Q: What surface of the target does this binder cover?

A: The target is a STAS/SEC14 domain-containing protein from Aquimarina. The binder, a 117-residue nanobody, covers a largely helical patch where hydrophobic side chains and prolines are bordered by acidic residues. All structures and binding effects here are computed, not measured, and may be mistaken.

Q: Here are the sequences, numbered sequentially along each chain and not by an antibody scheme.

Target: MRTKVTNHFIQKYDLNLGTYYFYENYFVAEINEGEVINLEKLSDLIPIVLEHYGDGRPFTYISDRINSHAITPIDYLNCPLISMENFRGYAVVTYNKAYEMSIHIEKHFAQRPFFYFNNLQDATDWSKEVTTLPQ

Starting binder: QWQLVESGGGLVQAGGSLRLSCTASGFTDSIYFMGWYRQTAGNEREWVAFILDSGRTRYADSVKGRFTISRDNAKNTVYLQMNSLKPEDTAVYYCAALGGERGRASWGQGTPVTVSS

Computed backbone of the complex, before any changes:
Amino acid sequence: MRTKVTNHFIQKYDLNLGTYYFYENYFVAEINEGEVINLEKLSDLIPIVLEHYGDGRPFTYISDRINSHAITPIDYLNCPLISMENFRGYAVVTYNKAYEMSIHIEKHFAQRPFFYFNNLQDATDWSKEVTTLPQ
Amino acid sequence: QWQLVESGGGLVQAGGSLRLSCTASGFTDSIYFMGWYRQTAGNEREWVAFILDSGRTRYADSVKGRFTISRDNAKNTVYLQMNSLKPEDTAVYYCAALGGERGRASWGQGTPVTVSS
Repeated sequence: MRTKVTNHFIQKYDLNLGTYYFYENYFVAEINEGEVINLEKLSDLIPIVLEHYGDGRPFTYISDRINSHAITPIDYLNCPLISMENFRGYAVVTYNKAYEMSIHIEKHFAQRPFFYFNNLQDATDWSKEVTTLPQ
Repeated sequence: QWQLVESGGGLVQAGGSLRLSCTASGFTDSIYFMGWYRQTAGNEREWVAFILDSGRTRYADSVKGRFTISRDNAKNTVYLQMNSLKPEDTAVYYCAALGGERGRASWGQGTPVTVSS
């Protein structure tokens, strides 16, 4: 289990970009070393996100940056998944202070709440907090 | 509220074909994603195929080369042409849609498909 909270693990998916772990109110992405994330590659997530969160339950996205990868920032702006009414925001977990500046750049392109953390537990605690709030 | 209505399910012999339709109504914004899922007895619902407003399509490995998804944006309708059907394709098929501007998701009630040997 990747978290100490009561949010239950549902399923793991191995996709081209990386490994995704779906829980009741958040999913955790471990993107493969050296990937460049873009909207075309992210579209493979749409049917899965709808399967788990398409009923309207609140959810967050947690990017667990165990590996190094890049993202095309404008594609965050155009992704319909972040426009879902029940999406509550992004958490980025980083283990290297040198990456904080690049994460700060990503935050400028995020249209939704965006925070970074130094460990997965803090990110999952934040997710539990924001998915229990009325919005 | 968005409503999705599936049709076209039924009983067919292995090797046969069916065409499913799903029509969306009540939409206030454009529909970015339309897709098909299926659920077999005793299993979780799984995605089968999807099509984006750009026309981009993707298929689950189990149906590639046999199923074709298409959409008619004027009618807000998505179709699933199912060819070379196998008994393992037996399932209830569900339509789903996602709006591009407000991210609203909706599901259909399902249409049963039975493929007999």

The first candidate combines R56S in the binder's CDR2 with L98I in CDR3. How does it fare?

A: It underperforms the start by a wide margin in silico. Binder R56 originally forms a salt bridge with target E40 and hydrogen bonds to that residue's backbone and to S43, while binder L98 rests on target L50 and P80. Serine is much shorter than arginine, and isoleucine branches closer to the backbone than leucine. Either could matter, but the candidate has no reliable modelled placement.

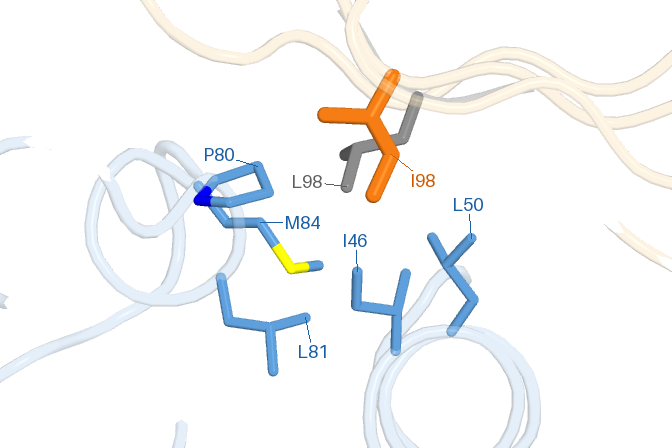
Binder change L98I near target I46, L50, P80, L81 and M84, with the old side chain gray, the new one orange and target residues blue. The close-ups each come from a single predicted structure, whose polar contacts are dashed; the discussion ignores those that don't recur across predictions.

Q: What about R56I, with R104Y in CDR3?

A: This pair is predicted to strengthen binding and becomes the parent sequence, on which further changes are made. The binder gives up salt bridges to target E40 and E85: I56 now lies against E40, and Y104 only grazes E85. Binder F50 also gains contact with target S43. Those salt bridges appear dispensable, though neither change can take the credit alone.

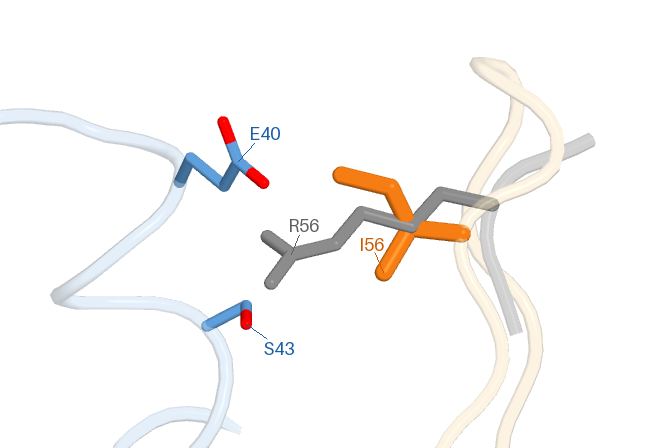
Binder change R56I beside target E40 and S43.

Q: How do L52Q in CDR2 and G103E in CDR3 compare with that parent sequence?

A: They are predicted to weaken binding greatly. In the parent sequence, binder L52 lightly touches target S43 and I46, and binder G103 skims target P80, S83, M84 and E85. No dependable complex emerges for the candidate. Glutamine may be too polar beside I46, or glutamate may crowd the loop and repel E85.

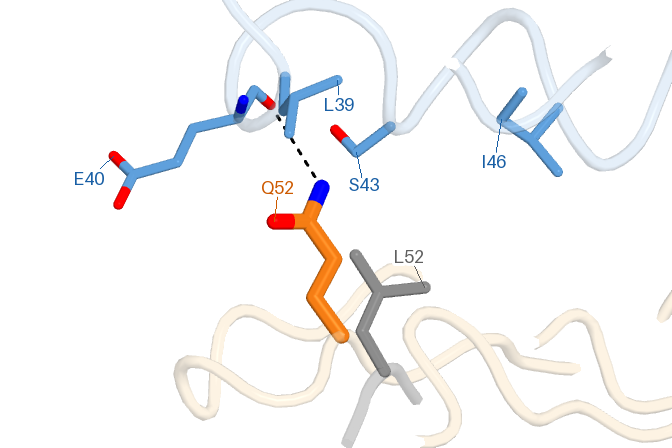
Binder change L52Q with target L39, E40, S43 and I46.

Q: And if L52Q is paired with Y32L in CDR1?

A: That candidate also falls far below the parent sequence in silico. Y32L removes the binder ring that lies on target I46 and P80, and the new contacts are too uncertain to describe. Suspicion falls on L52Q, which both candidates share, but each carries another plausible cause.

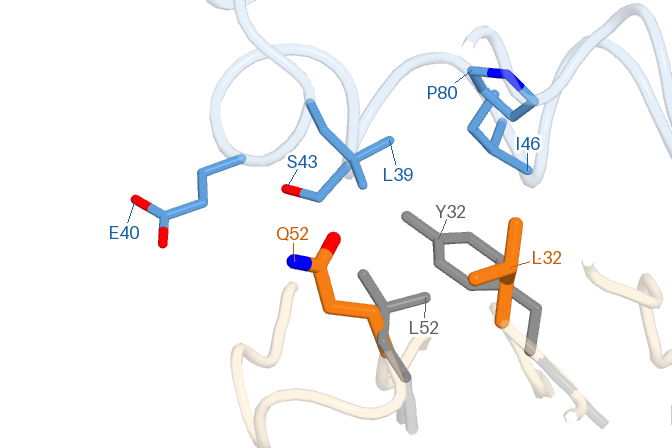
Binder changes L52Q and Y32L among target L39, E40, S43, I46 and P80.

Q: What does Y32F do by itself?

A: It outperforms the parent sequence in silico and is carried forward. Binder F32 keeps target I46 and P80 and adds L39, while binder L52 settles against I46. Removing the hydroxyl while keeping the ring probably suits this nonpolar patch. The gain comes even though binder R58 loses its salt bridge to target D44.

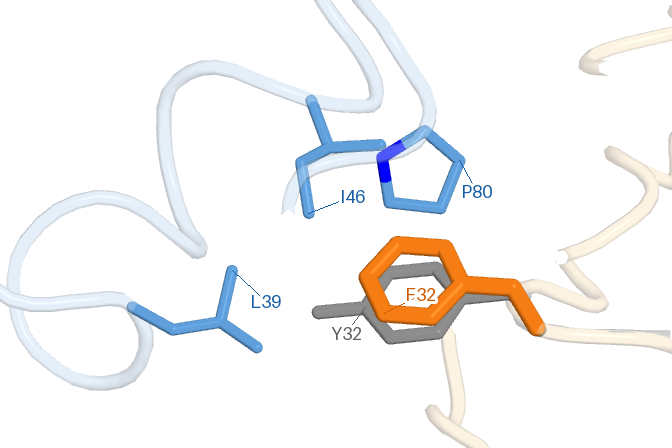
Binder change Y32F beside target L39, I46 and P80.

Q: With F32 in place, what is the effect of G103S?

A: Predicted binding is about the same, so glycine stays. Where binder G103 only brushes the target, S103 makes backbone-to-backbone hydrogen bonds with target S83 and E85. Binder L98 gains target M84, and binder R102 meets target S83 but also approaches the like-charged target R112. That repulsion might offset the added contacts.

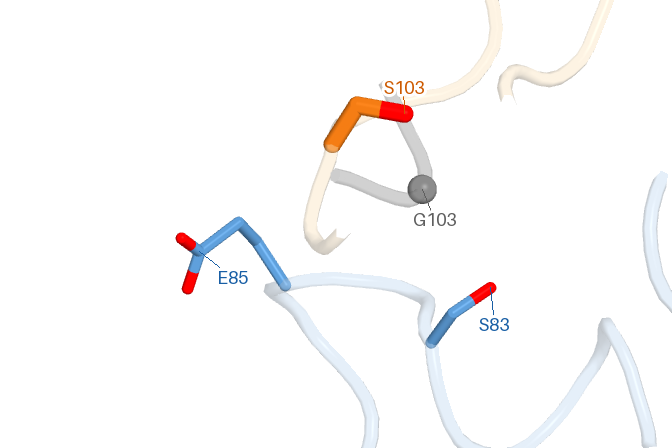
Binder change G103S near target S83 and E85, with the old binder laid onto the new pose.

Q: What happens with F33L, in CDR1?

A: A large loss of binding is predicted. Binder F33 spans target I46, P47 and L50, and with leucine there the binder cannot be placed with confidence. Since leucine is also hydrophobic, this single change suggests that the broad, flat ring is what suits this stretch of helix.

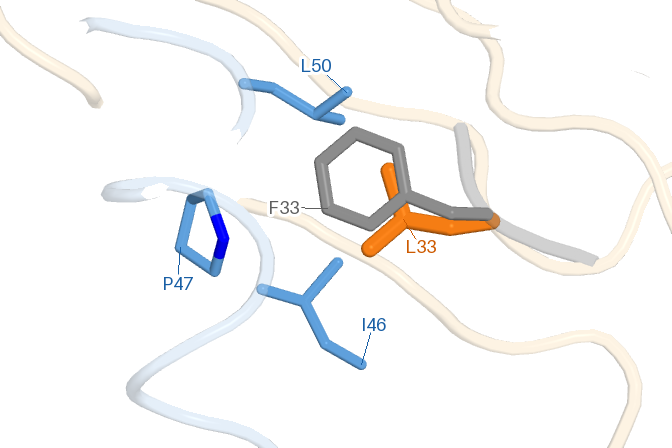
Binder change F33L with target I46, P47 and L50, the candidate overlaid on the parent sequence's pose.

Q: How about two CDR2 changes, L52S and R58T?

A: Together they underperform badly in silico. In the parent sequence, binder L52 leans on target I46, and binder R58 hydrogen bonds to target S43. Both replacements are smaller and may fall short of those partners, but there is no trustworthy structure to show which loss matters.

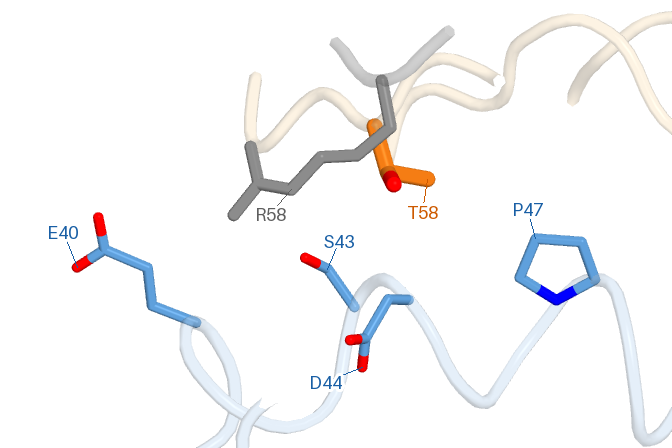
Binder change R58T near target E40, S43, D44 and P47.

Q: And R58M together with G100L in CDR3?

A: This too is predicted to weaken binding sharply, leaving no convincing bound arrangement. Methionine cannot reproduce arginine's hydrogen bond to target S43. Binder G100 sits just within reach of target P80, and leucine there could crowd the surface or restrict the loop. The two effects cannot be separated.

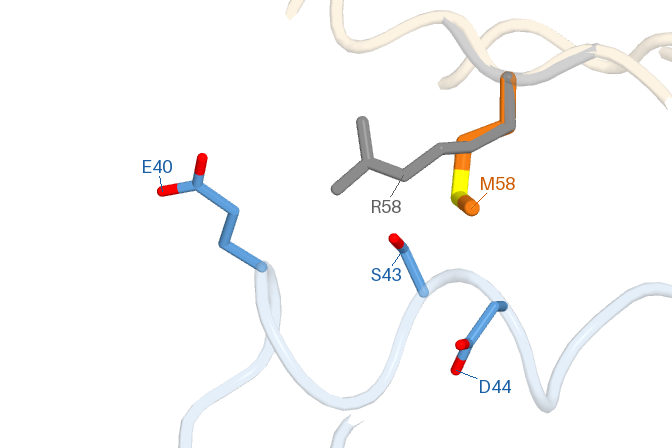
Binder change R58M with target E40, S43 and D44, the candidate overlaid on the parent sequence's pose.

Q: What comes of F50Y in CDR2 with R102Y in CDR3?

A: The candidate underperforms the parent sequence in silico. Binder Y50 retains phenylalanine's contacts with target S43 and P47 and adds hydrogen bonds to the backbone of S43 and D44. Binder Y102, like the arginine, hardly engages the target. Although binder L98 gains target M84, binder F32 loses target L39 and binder L52 loses target I46. The new hydrogen bonds may come at the cost of nearby hydrophobic packing.

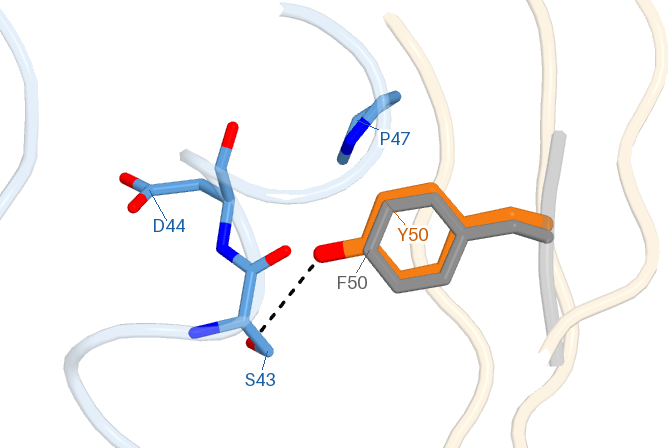
Binder change F50Y beside target S43, D44 and P47.

Q: What about F50W alone?

A: It is predicted to weaken binding substantially. Tryptophan still covers target S43 and P47, but the binder's framework residue Y37 loses target E51, and binder L52 again loses target I46. The larger ring probably shifts the binder enough to loosen the surrounding contacts.

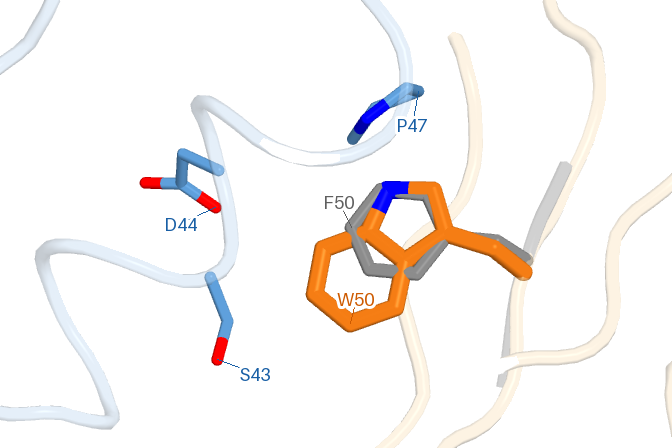
Binder change F50W beside target S43, D44 and P47.

Q: How does F50R fare alongside G99V in CDR3?

A: In silico it underperforms heavily, and its position on the target is unresolved. Arginine puts a flexible, charged chain where the binder's ring meets target S43 and P47. Valine adds bulk where binder G99 grazes target P80. Losing the ring is a plausible cause, although valine may contribute.

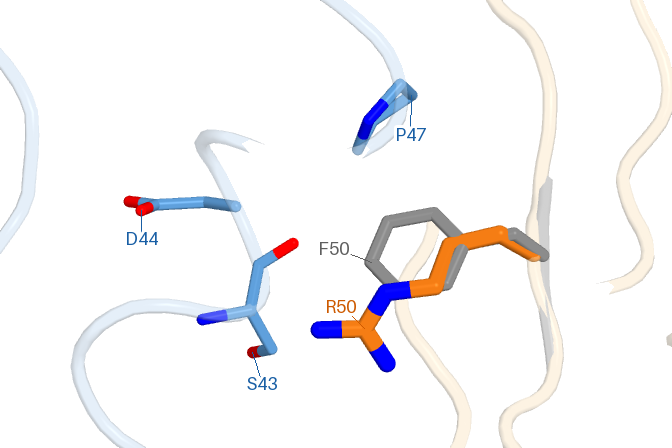
Binder change F50R with target S43, D44 and P47, the candidate overlaid on the parent sequence's pose.

Q: What does the single change L52N do?

A: Much weaker binding is predicted, with no credible docked structure. Asparagine is close to leucine in size but brings a polar amide to the contact with target I46. This isolates binder position 52 and agrees with the glutamine and serine candidates: the site appears to need a hydrophobic side chain.

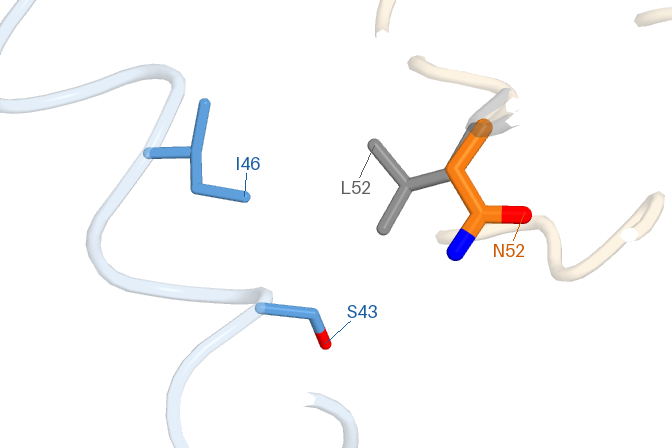
Binder change L52N with target S43 and I46, the candidate overlaid on the parent sequence's pose.

Q: And G100E on its own?

A: It comes out level with the parent sequence in silico and is not kept. Binder E100 touches target P80 as faintly as glycine does and also skims S83, while binder G103 gains backbone hydrogen bonds to target S83 and E85. Position 100 therefore seems not to require glycine, and these backbone bonds again bring no clear benefit.

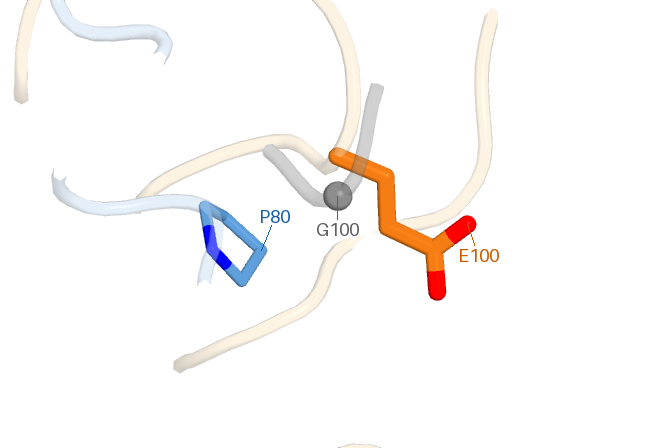
Binder change G100E near target P80.

Q: What if F50Y is combined with G99L?

A: That pair is predicted to weaken binding severely. Binder Y50 stays on target S43 and P47 and hydrogen bonds to S43, and binder L99 remains at the fringe of target P80. However, binder F32, Y37 and L52 lose target L39, E51 and I46, respectively. Both Y50 candidates lose the L39 and I46 contacts, which suggests that the hydroxyl disturbs the fit, though neither isolates it.

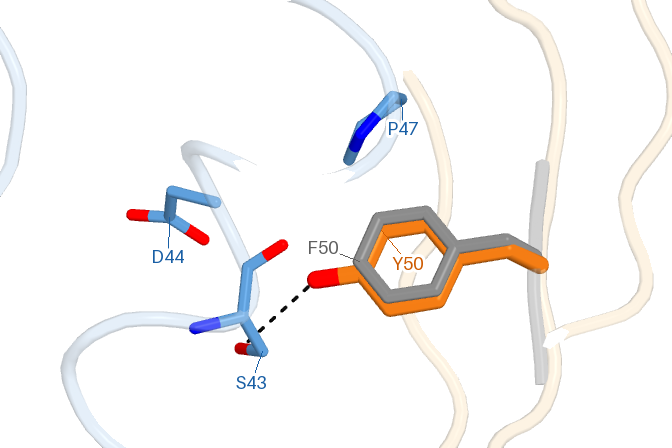
Binder change F50Y with target S43, D44 and P47.

Q: How does R58N with G99R compare?

A: It outperforms the parent sequence in silico, and both changes are kept. Binder N58 gives up the hydrogen bond to target S43 and scarcely reaches D44, while binder R99, like glycine, only brushes target P80. Their own contacts do not explain the gain. Elsewhere, binder L52 and I56 both reach target L39, and binder L98 reaches target L81, so the pair may indirectly improve hydrophobic packing.

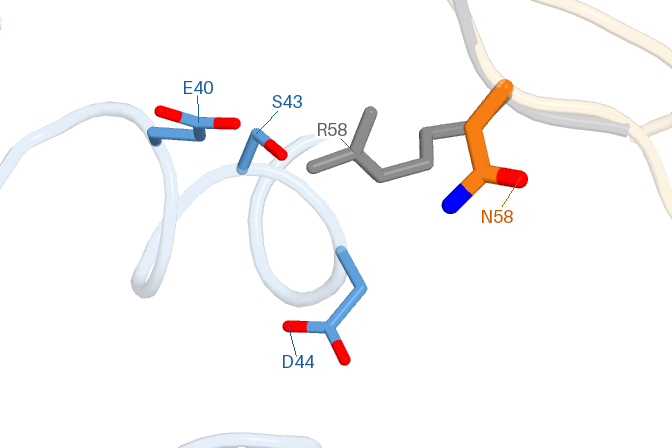
Binder change R58N near target E40, S43 and D44.

Q: What does L98M do to this parent sequence?

A: It is predicted to weaken binding, so leucine stays. Binder L98 touches target L50, P80, L81 and M84, whereas methionine holds only P80 and M84. Binder I56 also loses target L39, and binder R102 loses its packing against target S83 and E85. Leucine's particular shape probably fills this site better, which is also consistent with the paired L98I result.

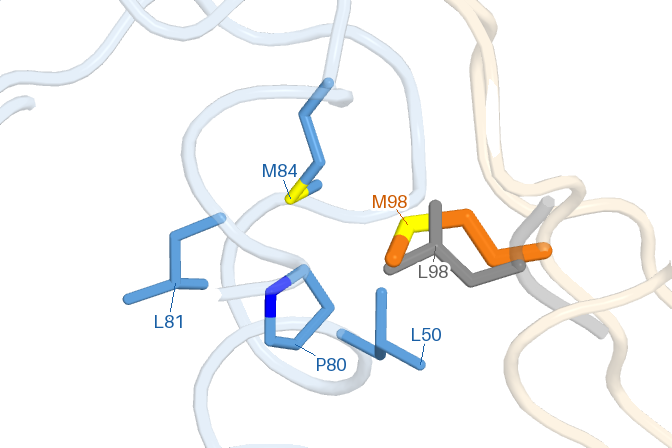
Binder change L98M among target L50, P80, L81 and M84.

Q: Which candidate ranks highest overall?

A: The one carrying Y32F, R56I, R58N, G99R and R104Y. It far outperforms the start in silico, and its interface is predicted with confidence.

Its sequence is: QWQLVESGGGLVQAGGSLRLSCTASGFTDSIFFMGWYRQTAGNEREWVAFILDSGITNYADSVKGRFTISRDNAKNTVYLQMNSLKPEDTAVYYCAALRGERGYASWGQGTPVTVSS

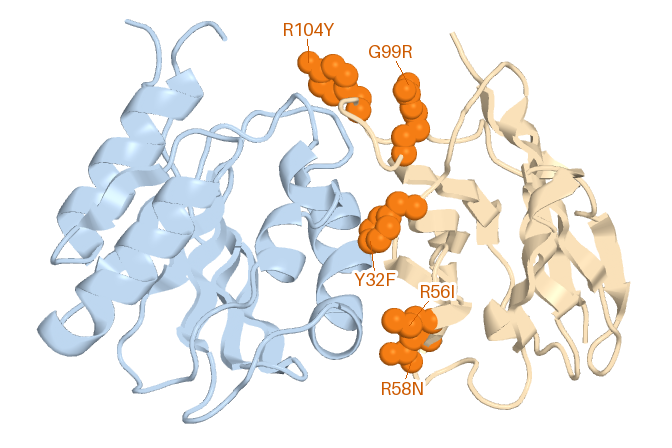
The whole final complex, with the target pale blue, the binder pale orange and side chains that differ from the start as orange spheres.

Q: What does this target want from a binder?

A: The predictions favor a closely fitted hydrophobic face over target L39, I46, P47, L50 and P80. On the binder, that means phenylalanine at 32, 33 and 50 and leucine at 52 and 98, supported in the model by framework Y37, W47 and W107. At the edges, binder I56 lies on target L39 and E40, binder Y104 lies on target G56, E85 and N86, and the backbone of binder G103 pairs with target S83 and E85. Binder R102 forms a salt bridge with E85, but the starting arginines at 56, 58 and 104 appear replaceable, and positions 100 and 103 each tolerate a polar substitution.

The predictions disfavor polar side chains at binder position 52, leucine in place of the ring at 33, a larger or more polar residue at 50, and methionine at 98. Across these candidates, preserving the hydrophobic fit counts for more in silico than adding hydrogen bonds or keeping salt bridges.